Nanobody design against a Glycomyces anti-anti-sigma factor

A tryptophan, set in a loop just beyond a helix rich in valine and leucine, is the most distinctive residue of this site. It belongs to an anti-anti-sigma factor from Glycomyces, of which the sequence here may be a single domain. The binder is a 123-residue nanobody. All structures and binding outcomes below are computational estimates, and none has been measured.

Target: MTAEPAVDTWPLRIEECECHAGGIAIFGEIDLNGHAQWEHALRLSIGITRETHVHLAGLRFIDVRGVAMLVNIADELSGGKRVVVHDAPPGLHRVMEVLWSDSGAAIEIEGRQ

Starting nanobody: QVQLVESGGGLVQAGGSLRLSCAASGRTDEIVAYGWFRQAPGKERESVAAIVDEDGFTHYADSVKGRFTISRDNSKNTVYLQMNSLKPEDTAVYYCAAATDEEYDEDEYELYWGQGTQVTVSS

This is the structural model for those sequences.
């Protein structure tokens, strides 16, 4: 009689990071239930400063649409602004290759791409 | 594994239209996205359009927005690129690509390519 089913659906959590002004840290999973929250956080954060830092160490999963949202929003950047992605999950870079082979200039993944 | 076969390329005058097809076979249930790419002589391969899921979330290169439309028919495992208002700059070999996702392999997605179909747009 100790089942806790509501806890196993803990929603996506997005916080300001302490390391970079305007940076965000992502916890949980980005899937169908998290797409709206993910897009909203990206649009509030990306482009405010010259570099937007996105920390994915707490992210357990991101689906292909979640990656596409990041790419599309970053592709709207101009003027040398960019997104720096830290601790990206395996395969994120490969999904970007399918969608936007030329969009890597606006997104940098842990150092050099 | 996945095999992709493109068709529908050819020679067309500027202002004309072509429809490319890409038929997928093999382990098509693992495909999470399709894309069309092109490579003109002396240039690097570039993305043209992508379709991510069954609901049709799509992406287009700026140079083709409003002229090209990507679509898919899941019942036939086929992806299409409708190319309207063609320009000489659209001359290239067009490649279909597919990305697969294996739930047990978190390290990478696999990318499969077709052999390409030539599109030539004359002035």
């Amino acid at each position: 009689m100790t089942a806790e089913p509501a806890v196993d659906t803990w929603p996506l959590r997005i916080e300001e990071c302490e390391c970079h002004a305007g940076g965000i840290a992502i916890f949980g999973e980005i899937d169908l239930n998290g797409h709206a929250q993910w897009e909203h956080a990206l649009r509030l954060s990306i482009g405010i400063t010259r570099e937007t830092h996105v920390h994915l160490a707490g992210l357990r999963f991101i689906d292909v649409r979640g990656v596409a949202m990041l790419v599309n929003i970053a592709d709207e950047l101009s003027g040398g602004k960019r997104v720096v992605v830290h601790d990206a999950p395996p395969g994120l870079h490969r999904v970007m290759e399918v969608l936007w082979s030329d969009s890597g200039a606006a997104i940098e993944i842990e150092g050099r791409q | 594994q996945v095999q992709l076969v493109e068709s529908g390329g050819g020679l067309v005058q500027a202002g004309g239209s072509l429809r490319l097809s890409c038929a997928a076979s093999g382990r098509t249930d693992e495909i999470v996205a399709y894309g069309w790419f092109r490579q003109a002589p002396g240039k690097e391969r570039e993305s043209v359009a992508a379709i991510v899921d069954e609901d049709g979330f799509t992406h287009y290169a700026d140079s083709v927005k409003g002229r090209f439309t990507i679509s898919r028919d899941n019942s036939k495992n086929t992806v299409y690129l409708q190319m309207n208002s063609l320009k000489p700059e659209d001359t290239a070999v067009y490649y279909c690509a597919a990305a697969t996702d294996e739930e047990y392999d978190e390290d990478e997605y696999e990318l499969y390519w077709g052999q390409g179909t030539q599109v030539t747009v004359s002035s």

Numbering runs sequentially along each chain and follows no antibody scheme. At the start, the nanobody's CDR2 lies against target Val64, Arg65, Ala68, Leu99 and Trp100, while CDR3 reaches Val64, Gly91, Val95 and Val98. Every mutation is in the nanobody. Each variant is made from and compared with the template, the best design so far, and its mutations are kept only if it becomes the new template.

Variant 1. Ala50Pro + Val52Glu + Phe57Gly makes predicted binding much weaker. In the template these CDR2 residues cover target Val64, Arg65, Ala68 and Leu99, but the variant has no reliable bound structure. A proline in a strand, a charge against nonpolar surface and a flexible glycine are all plausible costs, and they cannot be separated here.

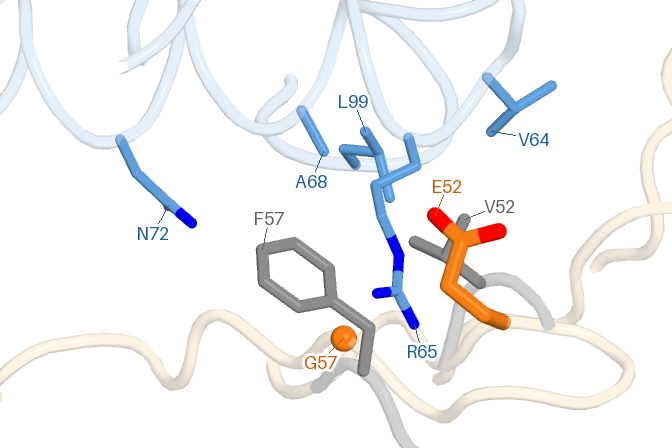
Val52Glu and Phe57Gly, overlaid on the template's pose near target Val64, Arg65, Ala68 and Leu99, with old side chains gray, new ones orange and target residues blue. Dashes in these pictures mark polar contacts in a single prediction; the text follows the consensus of the predictions, so the two can differ.

Variant 2. Glu106Ser + Tyr109Trp is predicted to be deleterious. In CDR3, Glu106 has no lasting contact, whereas Tyr109 rests on target Val64 and Val95. The variant cannot be placed with confidence. The larger indole may not fit where the tyrosine does, although the serine could also matter.

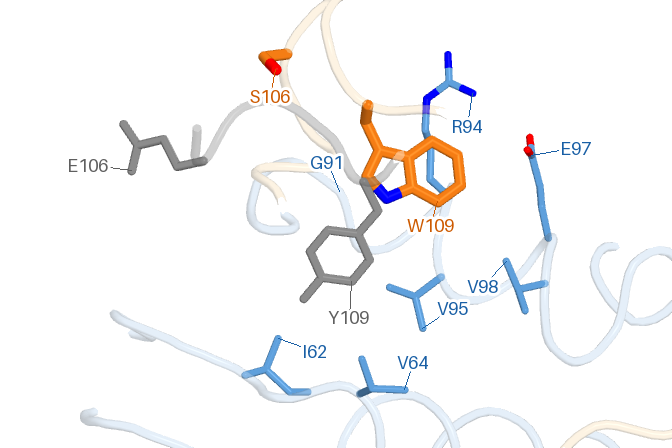
Tyr109Trp and Glu106Ser, overlaid on the template's pose near target Val64, Gly91 and Val95.

Variant 3. With Asp53Gly + Asp107Ser + Leu111Lys, predicted binding is weaker. The original residues supply a salt bridge to target Arg65, a backbone hydrogen bond to Gly91 and packing against Val98, respectively. No dependable pose emerges, but removing a charge partner and putting lysine beside a valine could both hurt.

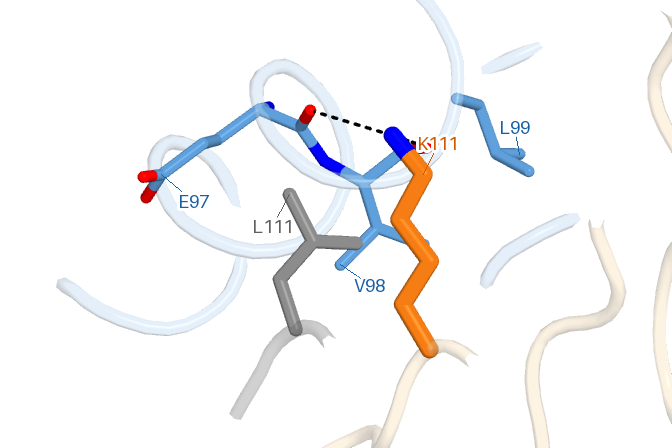
Leu111Lys beside target Glu97, Val98 and Leu99.

Variant 4. Val32Thr weakens predicted binding. This CDR1 valine leans on target Val64, and threonine keeps its shape while replacing a methyl with a hydroxyl. The binding mode becomes uncertain, so the contacts do not explain why so small a change matters.

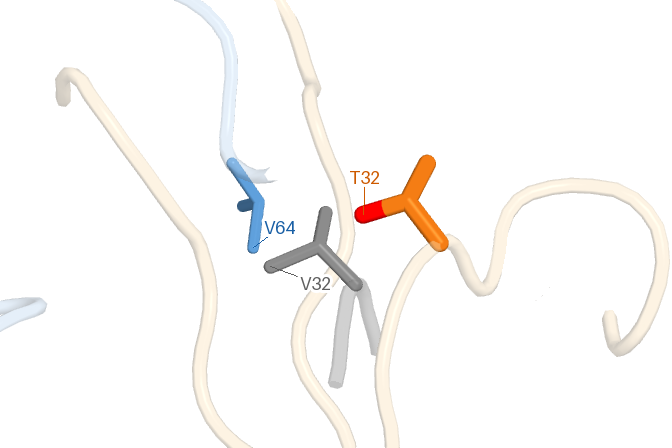
Val32Thr next to target Val64.

Variant 5. Ala50Leu + Asp53Tyr is predicted to be deleterious. The small Ala50 sits against target Leu99, and Asp53 pairs with target Arg65. With no trustworthy model of the new complex, crowding at position 50 and loss of the acid both remain possible causes.

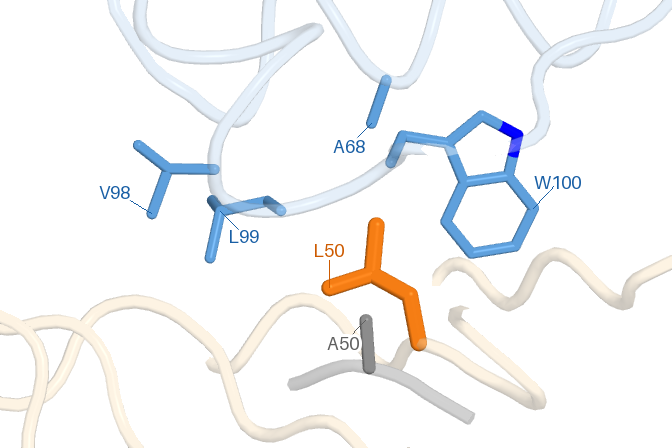
Ala50Leu among target Ala68, Val98, Leu99 and Trp100.

Variant 6. Asp107Tyr + Glu108Arg leaves predicted binding about the same. Position 107 trades its backbone hydrogen bond with target Gly91 for packing on Pro90. Position 108, which only grazed Gly91, now lies on target Phe61. The pose shifts and nanobody Val52 meets target Trp100, apparently exchanging one arrangement for a comparable one.

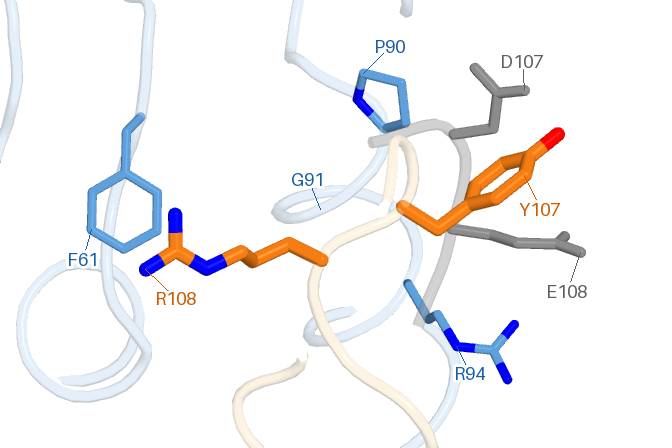
Asp107Tyr and Glu108Arg near target Phe61, Pro90, Gly91 and Arg94.

Variant 7. For Ala99Val + Asp101Leu + Tyr104Arg, predicted binding is stronger. In CDR3, Ala99 hardly reaches target Val98, whereas valine packs against both Val98 and Leu99. Leu101 finds target Phe61, where the aspartate had no stable partner. Position 104 makes no steady contact before or after. Added nonpolar coverage is the likely benefit, though no single mutation can be credited. This becomes the template.

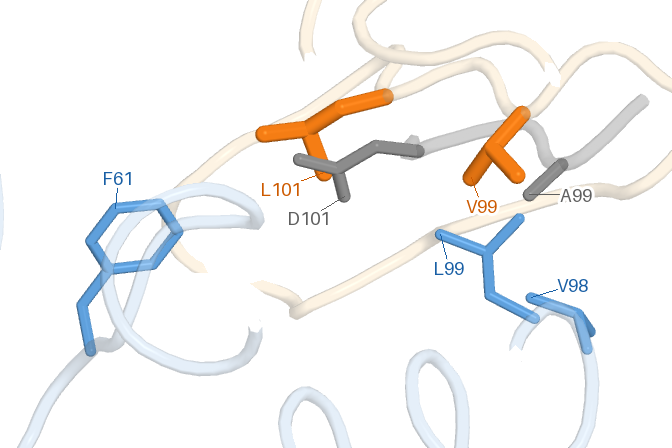
Ala99Val and Asp101Leu with target Phe61, Val98 and Leu99.

Variant 8. Val52Pro + Glu110Gly is predicted to be neutral. Proline keeps the valine's contact with target Val64 but gives up Arg65, and position 110 only brushes target Arg94 in either form. A compact nonpolar residue seems adequate at position 52.

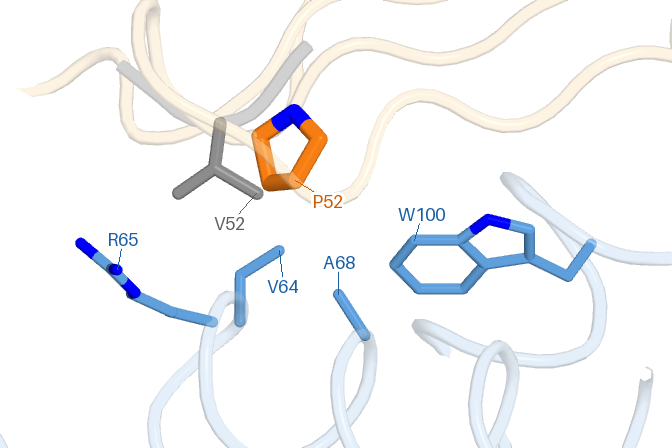
Val52Pro near target Val64, Arg65, Ala68 and Trp100.

Variant 9. Ala33Lys makes predicted binding much weaker. This CDR1 alanine lies just within reach of target Val64 and Leu99, and with lysine no convincing complex forms in the prediction. A light contact need not mean spare room: a long, charged chain probably finds neither space nor a partner here.

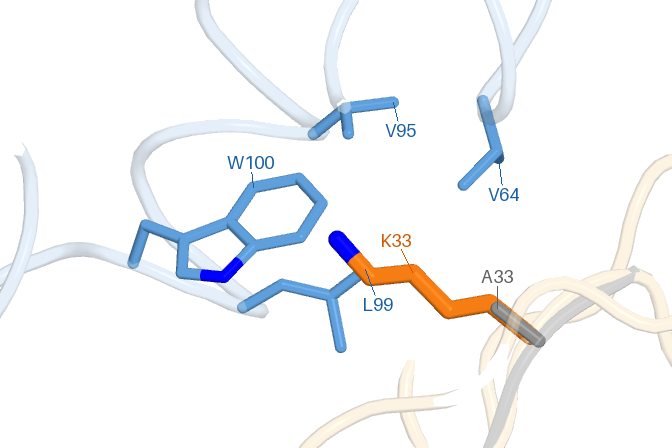
Ala33Lys, overlaid on the template's pose near target Val64, Val95, Leu99 and Trp100.

Variant 10. Phe57Ser is predicted to be beneficial. The CDR2 phenylalanine packs against target Ala68 and Asn72, while serine scarcely touches Ala68. Elsewhere, salt bridges appear from nanobody Glu54 to target Arg65 and from nanobody Lys65 to target Asp75, although nanobody Asp62 also comes unfavorably close to Asp75. Removing the ring may let this face settle into better charge pairing. The serine is carried forward in the new template.

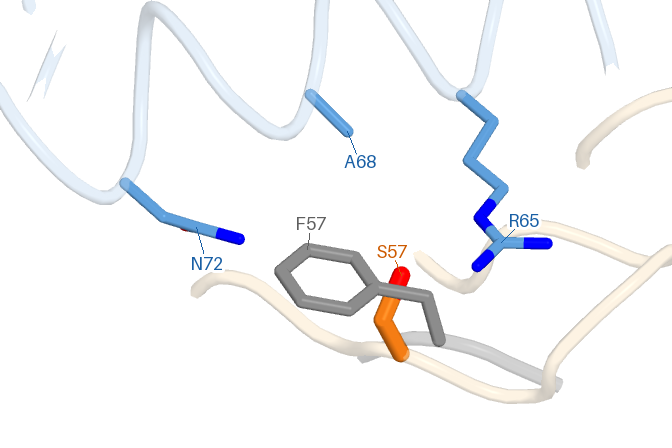
Phe57Ser beside target Arg65, Ala68 and Asn72.

Variant 11. Asp107Asn leaves predicted binding essentially unchanged. In this template the aspartate only skims target Arg60, Phe61, Pro89 and Gly91. Asparagine packs on Phe61 and hydrogen-bonds to the target's Ile62 backbone, yet these closer contacts bring no net gain.

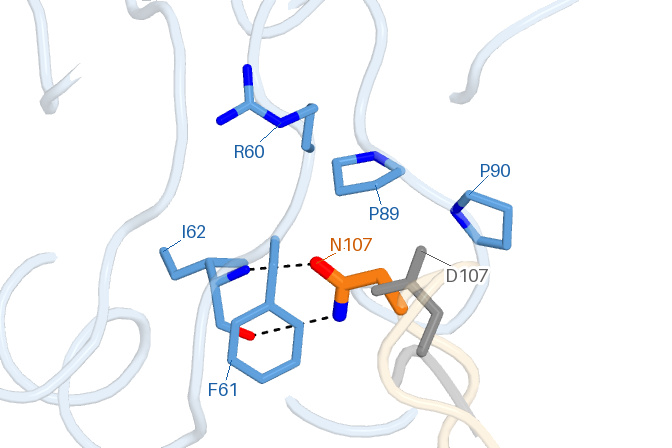
Asp107Asn near target Arg60, Phe61, Ile62 and Pro89.

Variant 12. Predicted binding is weaker with Asp55Trp + His59Gly. Tryptophan still lies against target Arg65 but cannot form the aspartate's salt bridge, and glycine abandons the histidine's packing on target Val71 and Trp100. Nanobody Glu54 also loses its bridge to Arg65. It no longer sits near target Asp63, and nanobody Val52 gains target Leu99, but these changes apparently fail to compensate.

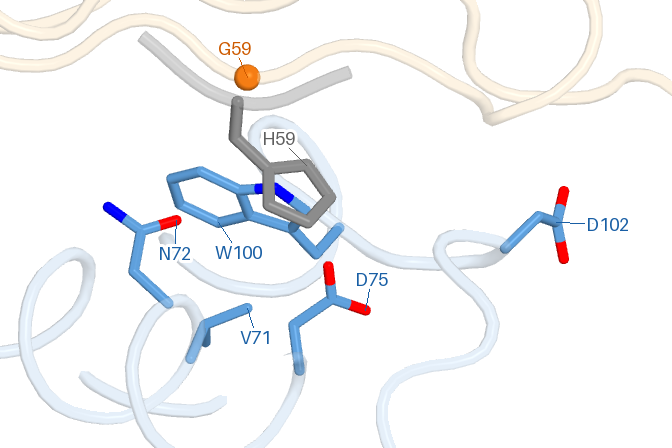
His59Gly near target Val71, Asn72, Asp75 and Trp100.

Variant 13. Asp55Asn + Tyr109Arg is predicted to be strongly deleterious. Asn55 retains only a faint contact with target Arg65, and the salt bridges from both positions 54 and 55 disappear. Arg109 keeps the tyrosine's packing on target Gly91 and Val95 and its hydrogen bond to the Ile62 backbone, but swaps the Val64 bond for others to Gly91 and Arg94. Nanobody Leu101 leaves target Phe61, while His59 and Glu102 of the nanobody gain contacts. Lost charge pairing and a cation on nonpolar surface could each account for the decline.

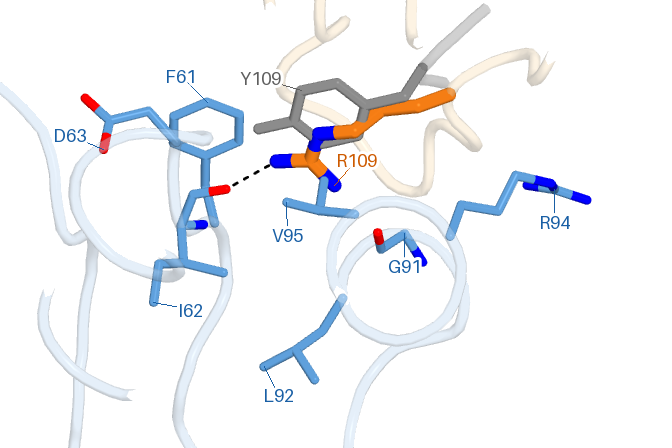
Tyr109Arg among target Ile62, Gly91, Arg94 and Val95.

Variant 14. Tyr34Val + Val52Phe + Tyr109Arg also gives much weaker predicted binding, this time without a reliable pose. Tyr34 has no steady target contact, Val52 sits on target Val64 and Arg65, and Tyr109 bonds to the target backbone. Phenylalanine may be too large at 52. Arg109 recurring in a poor variant makes it suspect, though it is not tested alone.

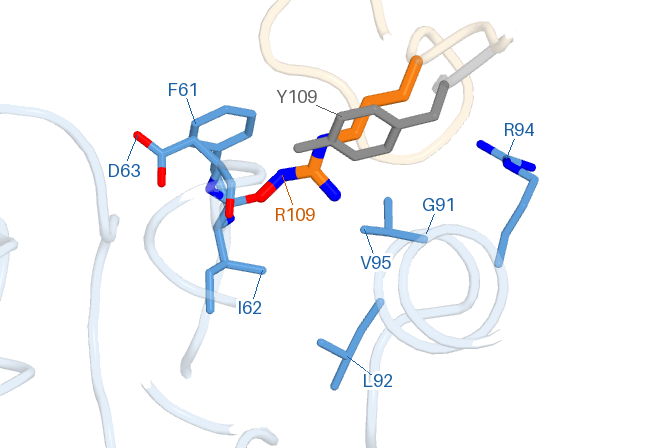
Tyr109Arg near target Phe61, Ile62, Gly91 and Val95.

Variant 15. Val32Asp + Leu111Ala makes predicted binding much stronger. Each position keeps its partner, target Val64 for 32 and target Val98 for 111. The gains lie elsewhere: nanobody Ser47 hydrogen-bonds to the backbone of target Leu99, His59 hydrogen-bonds to target Trp100, and Glu54 packs along target Arg65. A smaller residue at 111 may allow closer seating, but neither mutation is isolated, and the local contacts do not explain an aspartate beside a valine. Both pass into the new template.

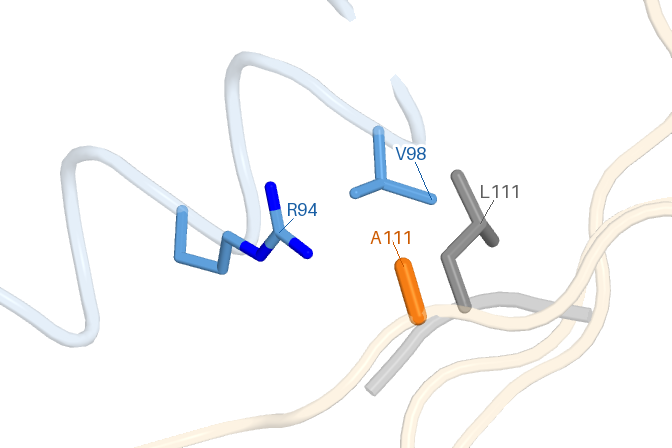
Leu111Ala beside target Arg94 and Val98.

Variant 16. Asp32Thr + Asp107Met is predicted to be neutral. Threonine stays on target Val64. Methionine replaces the aspartate's hydrogen bonds to target Ile62 and Gly91 with packing on Pro89 and Gly91, and keeps Phe61. Nanobody Ser47 and Ala50 gain contacts while Glu54 and Tyr109 lose some. Thr32 was costly in variant 4, so its effect seems to depend on context.

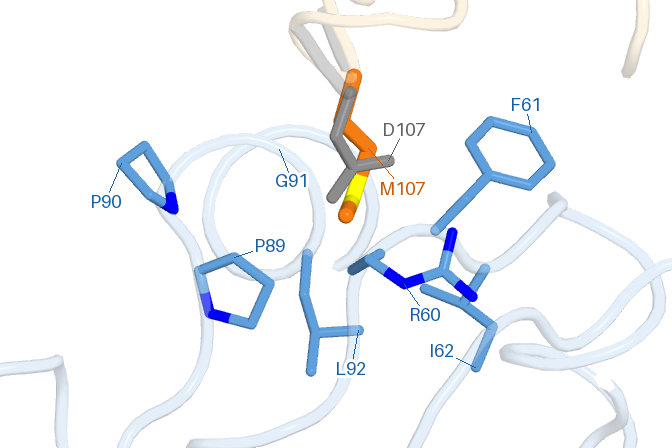
Asp107Met near target Phe61, Ile62, Pro89 and Gly91.

Variant 17. With Ala33Gly + Val52Asp + Leu101Val, predicted binding is much weaker. All three positions keep their target neighbors, including Val64 and Arg65 for position 52 and Phe61 for 101. However, Asp52 forms no salt bridge, and nanobody Glu54 loses its hold on Arg65, despite some new contacts elsewhere. An unpaired charge against Val64 is a plausible cause, though the two smaller side chains may contribute.

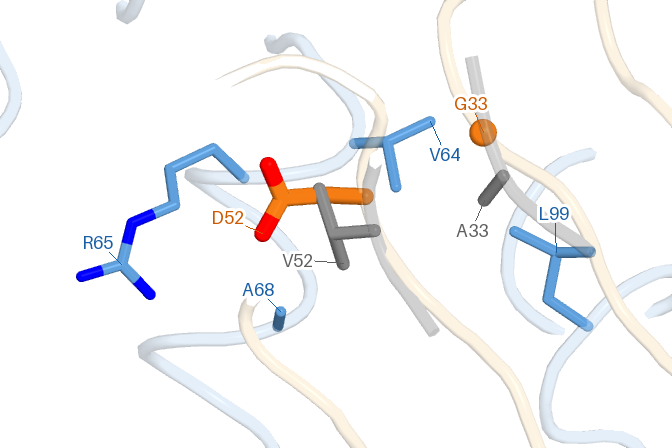
Val52Asp and Ala33Gly near target Val64, Arg65, Ala68 and Leu99.

Variant 18. Val99Arg is predicted to be strongly deleterious. The nanobody's valine rests on target Val98, and the arginine variant has no well-defined pose. This hydrophobic patch probably cannot accommodate a large, charged side chain.

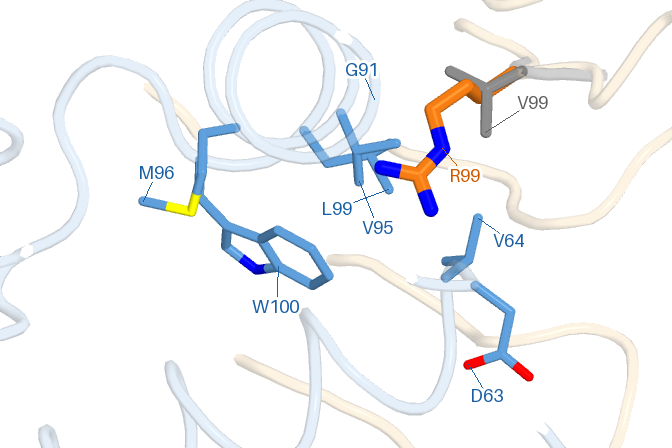
Val99Arg, overlaid on the template's pose near target Val64, Val95, Leu99 and Trp100.

Variant 19. Asp105Glu has no appreciable effect on predicted binding. Neither acid makes a persistent target contact from this CDR3 position. Nanobody Glu54 stops packing on target Arg65, at no evident cost.

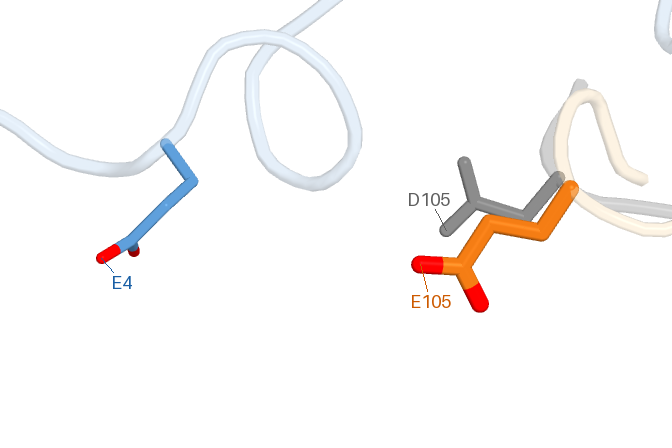
Asp105Glu, shown with target Glu4.

The best design overall is variant 15, which carries Val32Asp + Phe57Ser + Ala99Val + Asp101Leu + Tyr104Arg + Leu111Ala. Its interface is modelled with confidence, and its predicted binding is much stronger than that of the starting nanobody.

Final nanobody: QVQLVESGGGLVQAGGSLRLSCAASGRTDEIDAYGWFRQAPGKERESVAAIVDEDGSTHYADSVKGRFTISRDNSKNTVYLQMNSLKPEDTAVYYCAAVTLEERDEDEYEAYWGQGTQVTVSS

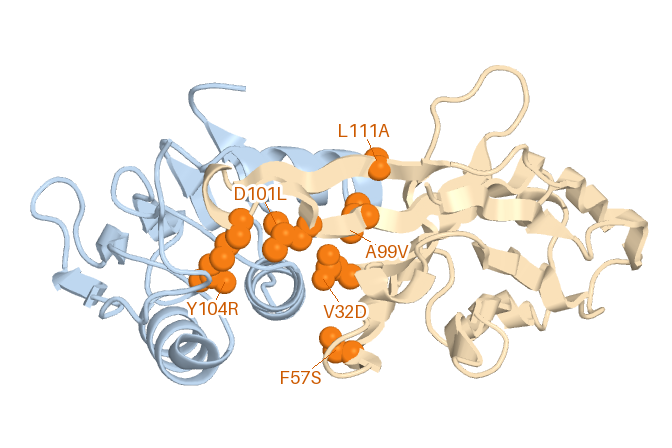
The whole final complex, with the target pale blue, the nanobody pale orange and side chains that differ from the start as orange spheres.

The predictions favor compact, nonpolar side chains over target Val64, Val98 and Leu99: alanine at nanobody positions 33, 50 and 111, and valine at 52 and 99. Framework Phe37 and Trp113 complete the cover of Val98. They also favor keeping Tyr109, which combines packing with hydrogen bonds to the target backbone, and His59 against target Trp100, while nanobody Leu101 covers target Phe61. At position 57, serine is preferred to phenylalanine.

Charges are favored mainly where they have partners. In the final model, nanobody Glu54 and Asp55 pair with target Arg65, nanobody Lys65 with target Asp75, and nanobody Arg104 with target Glu29 and Asp31. Nanobody Asp32 is an unexplained exception, and position 107 appears tolerant of varied chemistry.

The clearest things to avoid are long, positively charged side chains at nanobody positions 33 and 99. On the less direct evidence of combined mutations, the predictions also disfavor acids or bulky rings at 52, replacing Tyr109 and removing the acids that face target Arg65.